Student: The target is a bacterial polymerase nucleotidyl transferase domain-containing protein: MVELKEIESLSKRIVKEFNPERIILFGSYAYGEPGPDSDVDLLVILRFEGRNFWKSLEILNRVNPSFPLELLARRPEDTSRRYSEGDPLIREALDRGKVLYERNG

The starting antibody Fv is: VH: QVQLVQSGAEVKKPGSSVKVSCKASGGNFRKGQTHWVRQAPGQGLEWMGGIFLSKGTIDYNQRFKGRVTITADESTSTAYMELSSLRSEDTAVYYCARGIEFLAHYRFFAYWGQGTLVTVSS VL: DIVMTQTPLSLSVTPGQPASISCRSSQSLLNSEGLLYLHWYLQKPGQSPQLLIYFVFFRLSGVPDRFSGSGSGTDFTLKISRVEAEDVGVYYCMQSLQLPPTFGQGTKLEIK

Predicted complex (target, then binder):
Amino acid sequence: MVELKEIESLSKRIVKEFNPERIILFGSYAYGEPGPDSDVDLLVILRFEGRNFWKSLEILNRVNPSFPLELLARRPEDTSRRYSEGDPLIREALDRGKVLYERNG
Amino acid sequence: QVQLVQSGAEVKKPGSSVKVSCKASGGNFRKGQTHWVRQAPGQGLEWMGGIFLSKGTIDYNQRFKGRVTITADESTSTAYMELSSLRSEDTAVYYCARGIEFLAHYRFFAYWGQGTLVTVSS
Amino acid sequence: DIVMTQTPLSLSVTPGQPASISCRSSQSLLNSEGLLYLHWYLQKPGQSPQLLIYFVFFRLSGVPDRFSGSGSGTDFTLKISRVEAEDVGVYYCMQSLQLPPTFGQGTKLEIK
């Protein structure tokens, strides 16, 4: 089981390296009961070019986490659009997730 | 950091079996994959199979036609590869390997054991 | 099985000069989501293989930035911008798009 302070430490490294707008913890670690097979789920909202999956890999490669996780890189515009369209993953993350970081400015 | 320590070198006769162990420390043994790759003397690398405990899957290279059995003991964080009906061409170094912890669903090998030489001779 | 073909099979390089190793697959390594399942390893003399680059472009933590990967479809390249003595060994490409994962035959890098 991954402790919350490990997740928060990872969030700080992501902020330093990528200057995101928001980082949101979602899934079982945010509002469920994580088991031994559960992954940490992070939504990282930032501006970037190219495919979402490639950005997710770039972030993971740079920060080199010590535990399994699912990291979703998304643009702010796309996140807003998918939320209004009713995307169940984005809706659940934004409505029920724990905000680990949000840029105030 | 993940470390993999394998059992020692073995000399075997044709027709017998060998079982190589691979003890993992660090990382999450259950949520990652452990794979076996062999290298005959002066030759390249050949994937033999892998086990993924949290998914309940074991995959084998069909080239070995059921001669390979891969198991794991979660309580000791140890994977095993058994190769039966040994032939002289099975003389090789046998490696265990594991992937990156945050990319556990993918099959590429970031951590390698030191290798186990298996010599098959009469 | 997907066949992986490396060229050259042997390369002799003056220290400080660049090196380039090619890998060709018998079929595309691109999956439906745009990921390229091609990885590079180095086996130094007397050692186990070590991962250098995964998914064509991503260096493993601790790998020097003089190593870079490129390619698409069936054609891939590993580049070393300035070869150092510690880079000596055999380089392997590997595909993991389909079972079984398969390796190229290797490229031996030597210092001349």

Tutor: All structures and binding effects here are computed predictions, not measurements.

Student: I number each chain sequentially, with H: for heavy, L: for light and no prefix for the target. H:F102 rests on L60, N64 and P65, and L:F58 on W54, L57, E58 and N61. Does H:F102->Y/L:F58->S push affinity up or down?

Tutor: Down, by prediction, with no reliable placement on the target. Serine gives up a broad ring and tyrosine brings a hydroxyl to a partly nonpolar patch, so either could be responsible.

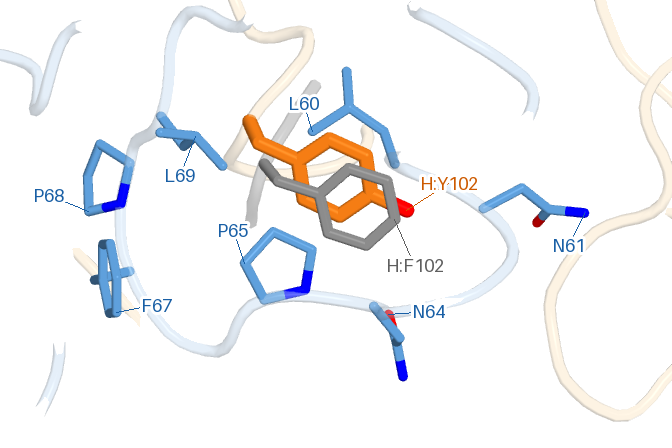
H:F102->Y near L60, N64 and P65, with the old side chain gray, the new one orange and target residues blue. Each close-up shows one of several predicted models, with close polar atoms joined by dashes; some don't hold up in repeat predictions, and the text doesn't count them.

Student: H:Y106 grazes F53, L:S61 grazes N64, and L:L60 has no lasting contact. Give me a call on H:Y106->K/L:L60->R/L:S61->D: keep, cut, or indifferent?

Tutor: Cut; predicted binding worsens. The binding geometry is uncertain, and the faint original contacts explain little. Perhaps the new charges suit the rim of the interface poorly.

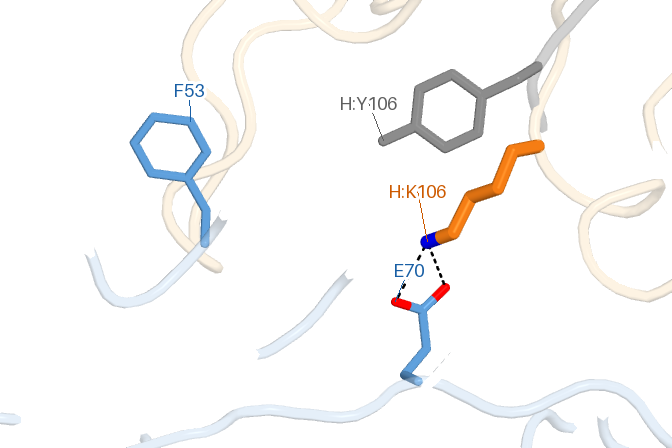
H:Y106->K beside F53 and E70.

Student: H:R30 forms a salt bridge with D37, H:H105 brushes E70, and L:F55 lies against L57. Does H:R30->H/H:H105->S/L:F55->W gain or lose affinity?

Tutor: It loses predicted affinity, and no dependable structure emerges. Mostly neutral histidine is a poor stand-in for arginine beside an aspartate, and tryptophan may crowd the target helix.

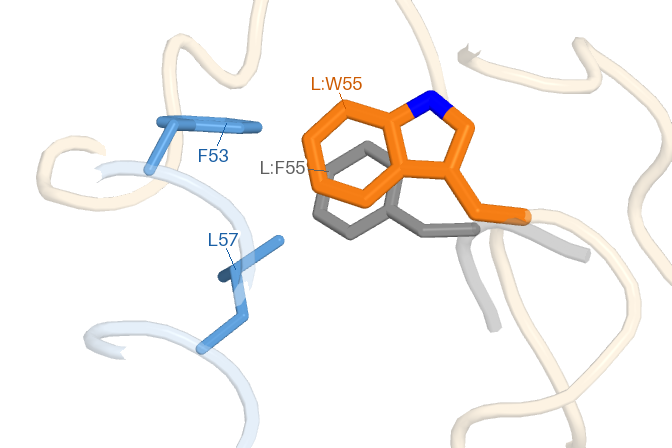
L:F55->W beside F53 and L57.

Student: H:G32 makes no stable contact, and L:L36 only skims W54. Does H:G32->H/L:L36->E leave the target bound more firmly?

Tutor: Yes, far more firmly in the model, and this becomes the parent sequence. H:H32 meets P68, while L:E36 has no regular partner. Elsewhere, H:S54 settles against D37, H:A104 against P68, and H:H105 hydrogen-bonds to D39. The heavy chain seems better seated on the target loops, though neither substitution can take sole credit.

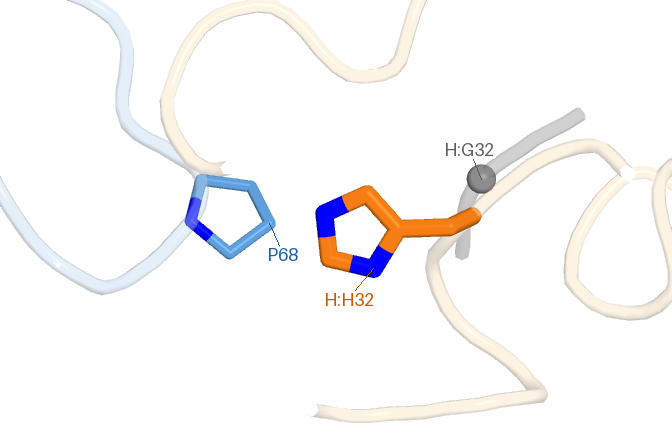
H:G32->H beside P68.

Student: The backbone of L:G34 hydrogen-bonds to W54, and L:F58 covers W54, L57, E58 and N61. Would ordering L:G34->Y/L:F58->Y give me a better binder?

Tutor: No, a much worse one is predicted, without a trustworthy pose. The loop may need glycine's flexibility, or the helix may have no room for an added hydroxyl.

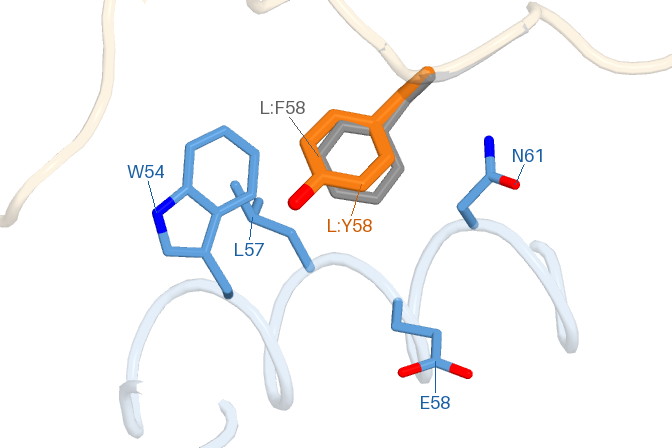
L:F58->Y laid onto the parent's pose, with W54, L57, E58 and N61.

Student: L:L35 leans on W54 and L57, while L:L30 has no consistent contact. Does L:L30->V/L:L35->G leave affinity intact?

Tutor: No, predicted affinity actually increases, so both carry forward. L:V30 remains unengaged, and L:G35 just brushes F53 and W54. L:G34 loses its bond to W54, but L:E36 now lies against that ring and forms a salt bridge with R51, as H:K55 does with D39. Removing the leucine may let the loop bring its glutamate into reach.

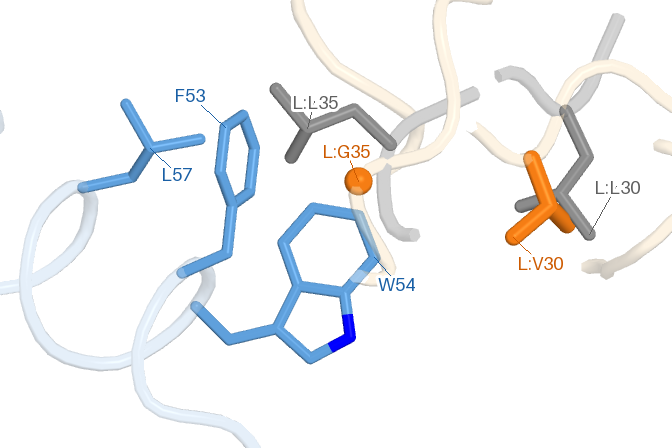
L:L35->G and L:L30->V with F53, W54 and L57.

Student: H:E101 sits against S66, and L:F58 still spans W54, L57, E58 and N61. In your opinion, does H:E101->N/L:F58->V send affinity up or down?

Tutor: Sharply down, as modelled. H:N101 hardly reaches S66 and P68, L:V58 hardly reaches L57 and N61, and L:R59 loses its backbone bond to N61. New contacts from H:Y106 and L:E33 to F53 do not compensate. Valine is probably too short to replace the ring, though the asparagine may also contribute.

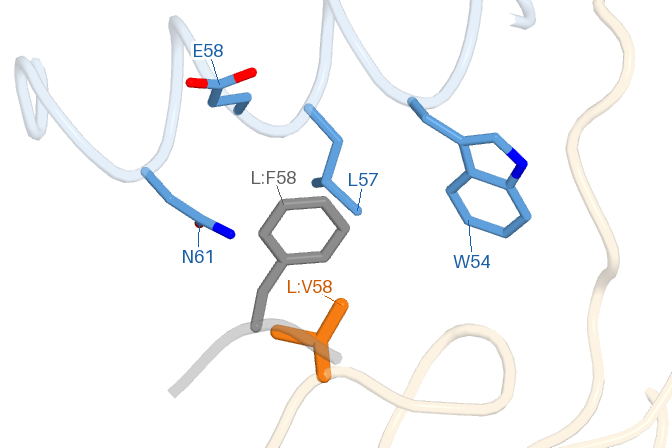
L:F58->V beside W54, L57, E58 and N61.

Student: H:F102 contacts L60, N64 and P65, and the L:G34 backbone now bonds to R51. Is H:F102->Q/L:G34->I a keep, a cut, or indifferent?

Tutor: Cut; computed binding worsens greatly, and the complex has no convincing arrangement. Glutamine replaces a hydrophobic ring with a polar amide, and branched isoleucine may strain a loop shaped around glycine.

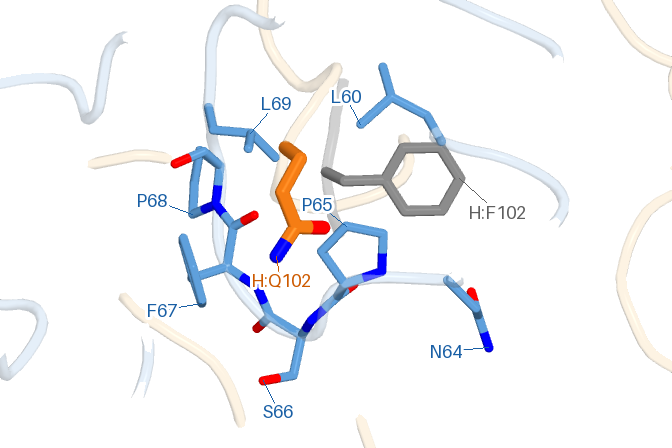
H:F102->Q laid onto the parent's pose, with L60 and N64 through L69.

Student: H:L103 nestles against L57 and L60, and L:Y37 grazes F53. Explain whether H:L103->M/L:Y37->W gains or loses affinity.

Tutor: Neither; predicted affinity is about conserved, and the parent sequence stays. H:M103 retains L57, and L:W37 still only grazes F53. The L:G34 bond to R51 and the L:E36 contact with W54 disappear at little apparent cost. Both substitutions preserve side-chain character, which may explain the tolerance.

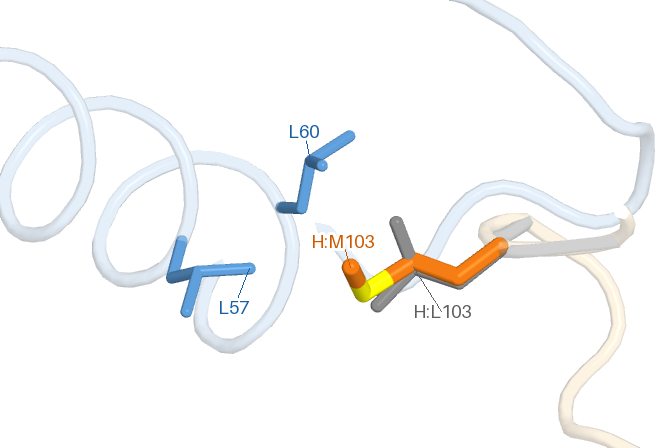
H:L103->M beside L57 and L60.

Student: With H:E101 on S66 and H:F102 on L60, N64 and P65, I'm curious whether H:E101->V/H:F102->I holds the target more firmly.

Tutor: No, far less firmly, by prediction. H:V101 meets F67, and H:I102 keeps L60 and P65 but misses N64. H:K31 trades its bonds to S38 and D39 for one to the P36 backbone, and H:A104 leaves P68, although H:Y106 and L:E33 gain F53. Adjacent beta-branched residues may reshape CDR-H3 and disturb its neighbours.

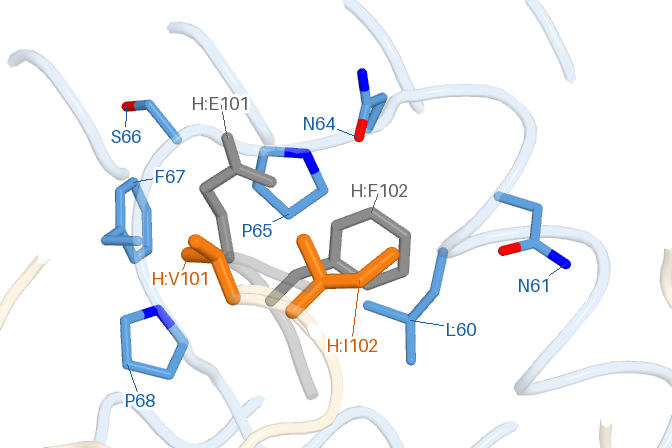
H:F102->I and H:E101->V with L60, N61 and N64 through P68.

Student: H:H32 now only skims P68, H:R107 has no stable contact, and L:G35 brushes F53 and W54. Would H:H32->S/H:R107->P/L:G35->A give me a better binder?

Tutor: No, a worse one is expected. L:A35 presses on F53 and W54, H:Y106 gains F53 and L:F55 gains W54, but neither new heavy residue engages. H:K55 loses D39, H:E101 loses S66 and H:A104 loses P68. That suggests the serine or proline unsettles the heavy-chain loops.

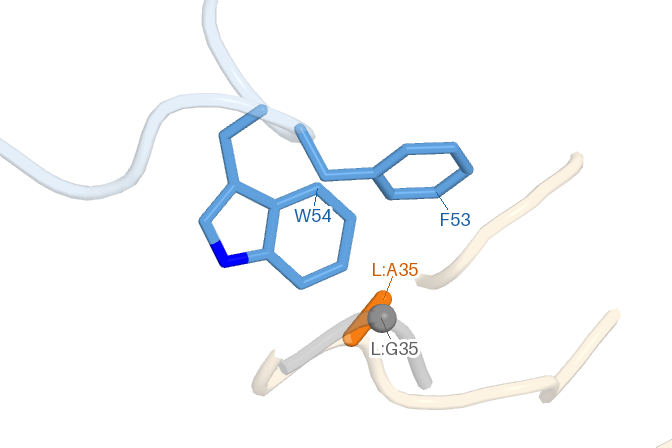
L:G35->A beside F53 and W54.

Student: H:S54 rests on D37 and H:A104 on P68, while L:Y37 scarcely reaches F53. Does H:S54->A/H:A104->P/L:Y37->V leave affinity intact?

Tutor: No, modelled affinity increases, and this round supplies the new parent sequence. H:A54 and H:P104 keep the same partners, and L:V37 has no lasting contact. H:F102 gains a backbone-to-backbone hydrogen bond with L69, and H:Y106 and L:E33 close on F53, although H:K55 loses D39. Proline may brace CDR-H3 against the target strand, but its effect is not isolated.

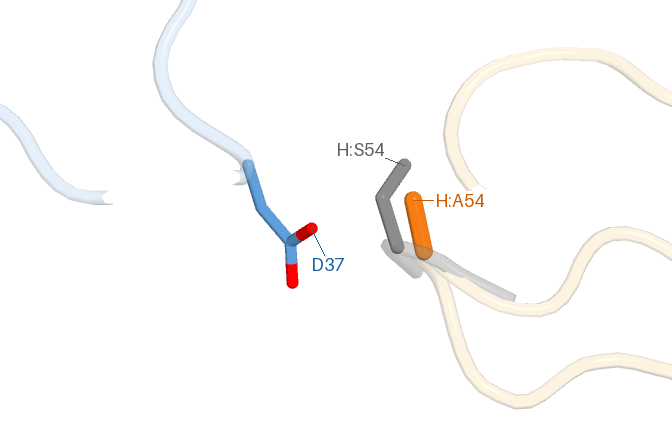
H:S54->A beside D37.

Student: H:A54 touches D37, and L:E36 pairs with R51 while lying against W54. Does H:A54->S/L:E36->D push affinity up or down?

Tutor: Neither direction, it seems from the prediction, so the parent sequence stands. H:S54 keeps D37, and the shorter L:D36 keeps W54 without the salt bridge to R51. That bridge therefore looks dispensable here.

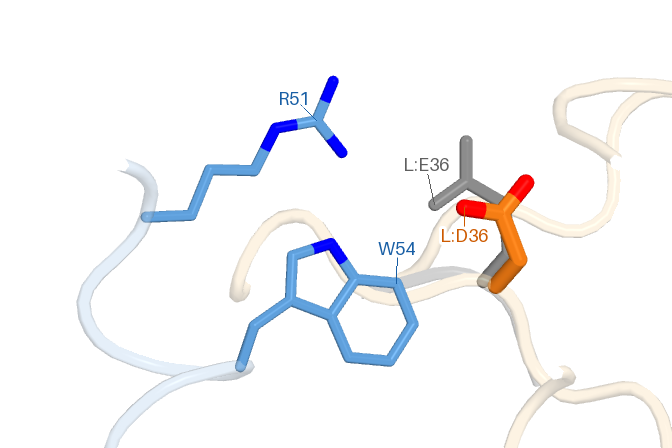
L:E36->D beside R51 and W54.

Student: L:E33 lies along F53, and L:G35 lightly touches R51, F53 and W54. What is your call on L:E33->K/L:G35->A: keep, cut, or indifferent?

Tutor: Indifferent; predicted binding is essentially flat, and neither carries forward. L:K33 still lies along F53, suggesting that its carbon chain matters more than its charge. L:A35 fits against F53 and W54, perhaps offsetting the lost H:F102 bond to L69 and H:L103 contact with L57.

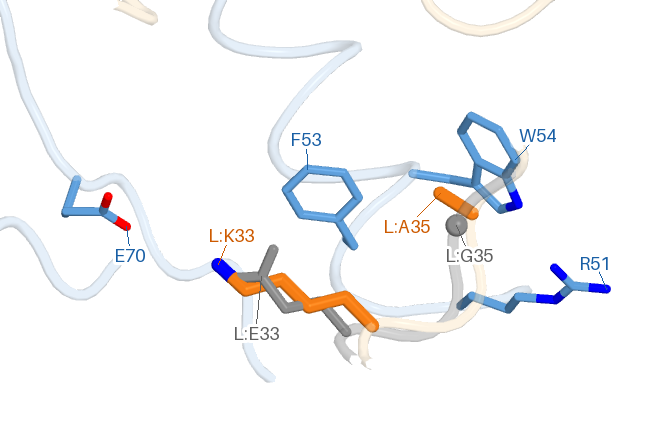
L:G35->A and L:E33->K with R51, F53, W54 and E70.

Student: H:K31 touches D37 and P68, bonds to the S38 backbone and forms a salt bridge with D39. L:F55 contacts F53, W54 and L57. Does H:K31->L/L:F55->G gain or lose affinity against the parent sequence?

Tutor: It loses a great deal of predicted affinity. H:L31 keeps the packing but cannot make lysine's polar bonds, and L:G55 merely grazes W54. The H:R30 packing on D37, H:E101 contact with S66 and H:F102 bond to L69 also go. Removing a charged anchor and an aromatic one together probably loosens both chains.

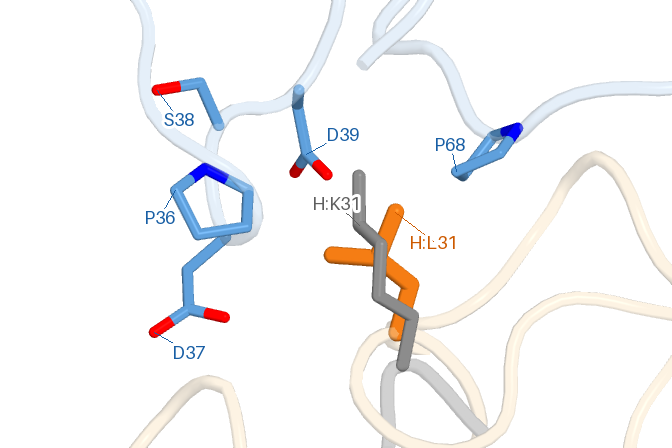
H:K31->L beside P36, D37, S38, D39 and P68.

Student: L:G35 skims R51, F53 and W54, framework residue L:Y54 touches and hydrogen-bonds to N61, and L:F58 covers W54, L57, E58 and N61. Is the target bound more firmly with L:G35->L/L:Y54->L/L:F58->L?

Tutor: No, much less firmly in the model, which finds no settled orientation. Leucine offers neither a hydroxyl nor a flat ring, and it restores the bulk removed from CDR-L1 earlier. Hydrophobicity alone seems insufficient on this helix.

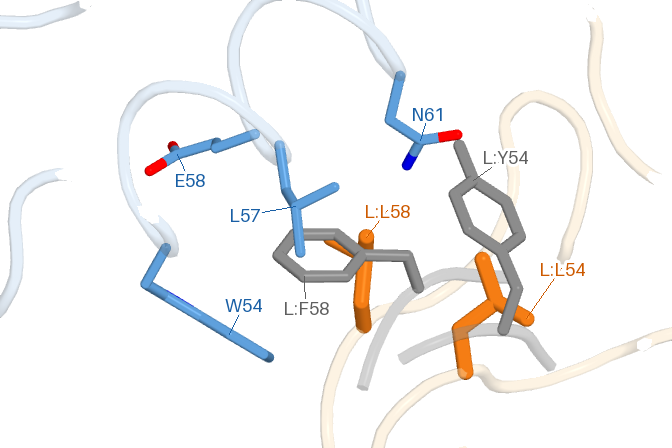
L:F58->L and L:Y54->L with W54, L57, E58 and N61.

Student: H:A54 meets D37, while L:F55 and L:F58 together cover F53, W54, L57, E58 and N61. Would ordering H:A54->S/L:F55->N/L:F58->S get me a better binder?

Tutor: No, a far worse one is predicted, with its placement unresolved. H:S54 is tolerated in other rounds, so the likelier cause is exchanging both rings for small polar groups against a largely hydrophobic surface.

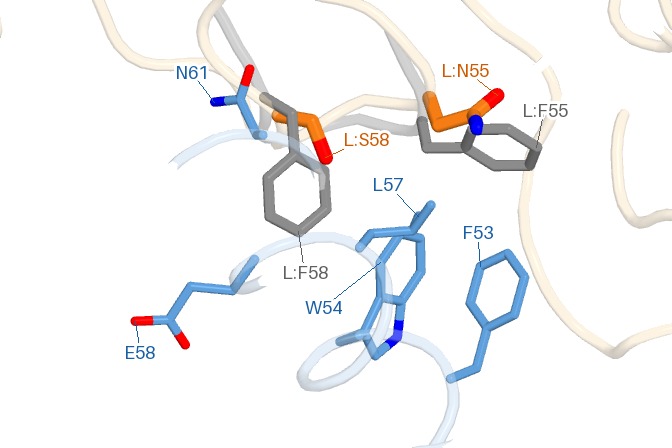
L:F55->N and L:F58->S with F53, W54, L57, E58 and N61.

Student: Which design comes out best overall?

Tutor: The one carrying H:G32->H/H:S54->A/H:A104->P/L:L30->V/L:L35->G/L:L36->E/L:Y37->V. It is predicted to bind far better than the start, with a confidently modelled interface: VH: QVQLVQSGAEVKKPGSSVKVSCKASGGNFRKHQTHWVRQAPGQGLEWMGGIFLAKGTIDYNQRFKGRVTITADESTSTAYMELSSLRSEDTAVYYCARGIEFLPHYRFFAYWGQGTLVTVSS VL: DIVMTQTPLSLSVTPGQPASISCRSSQSLVNSEGGEVLHWYLQKPGQSPQLLIYFVFFRLSGVPDRFSGSGSGTDFTLKISRVEAEDVGVYYCMQSLQLPPTFGQGTKLEIK

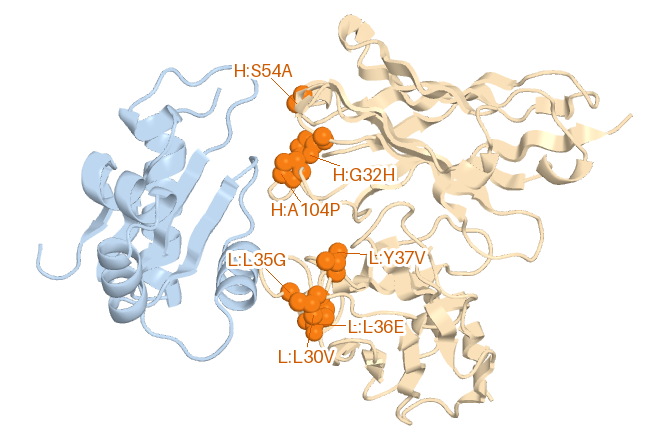
The whole final complex, with the target pale blue, the binder pale orange and side chains that differ from the start as orange spheres.

Student: What does this target want from a binder?

Tutor: On the helix, the predictions favor aromatic rings at L:F55, L:F57 and L:F58 around W54, with L:Y54 and the L:R59 backbone bonding to N61. H:Y106 covers F53, and leucine or methionine suits heavy position 103 beside L57. They favor phenylalanine at H:F102, where the helix gives way to a loop, and a compact residue such as H:P104 against P68. The acidic loop calls for positive side chains, H:R30 at D37 and H:K31 at D39, supported by a hydrogen bond from H:H105.

In CDR-L1, they favor L:G34, glycine or alanine at position 35 and an acidic residue at 36, while position 33 accepts either charge. Because every round combines substitutions, these individual preferences are inferences. The predictions argue against replacing H:F102, L:F55 or L:F58, even with other aromatics, against adding bulk at L:G34, and against removing the positive charges that face D37 and D39.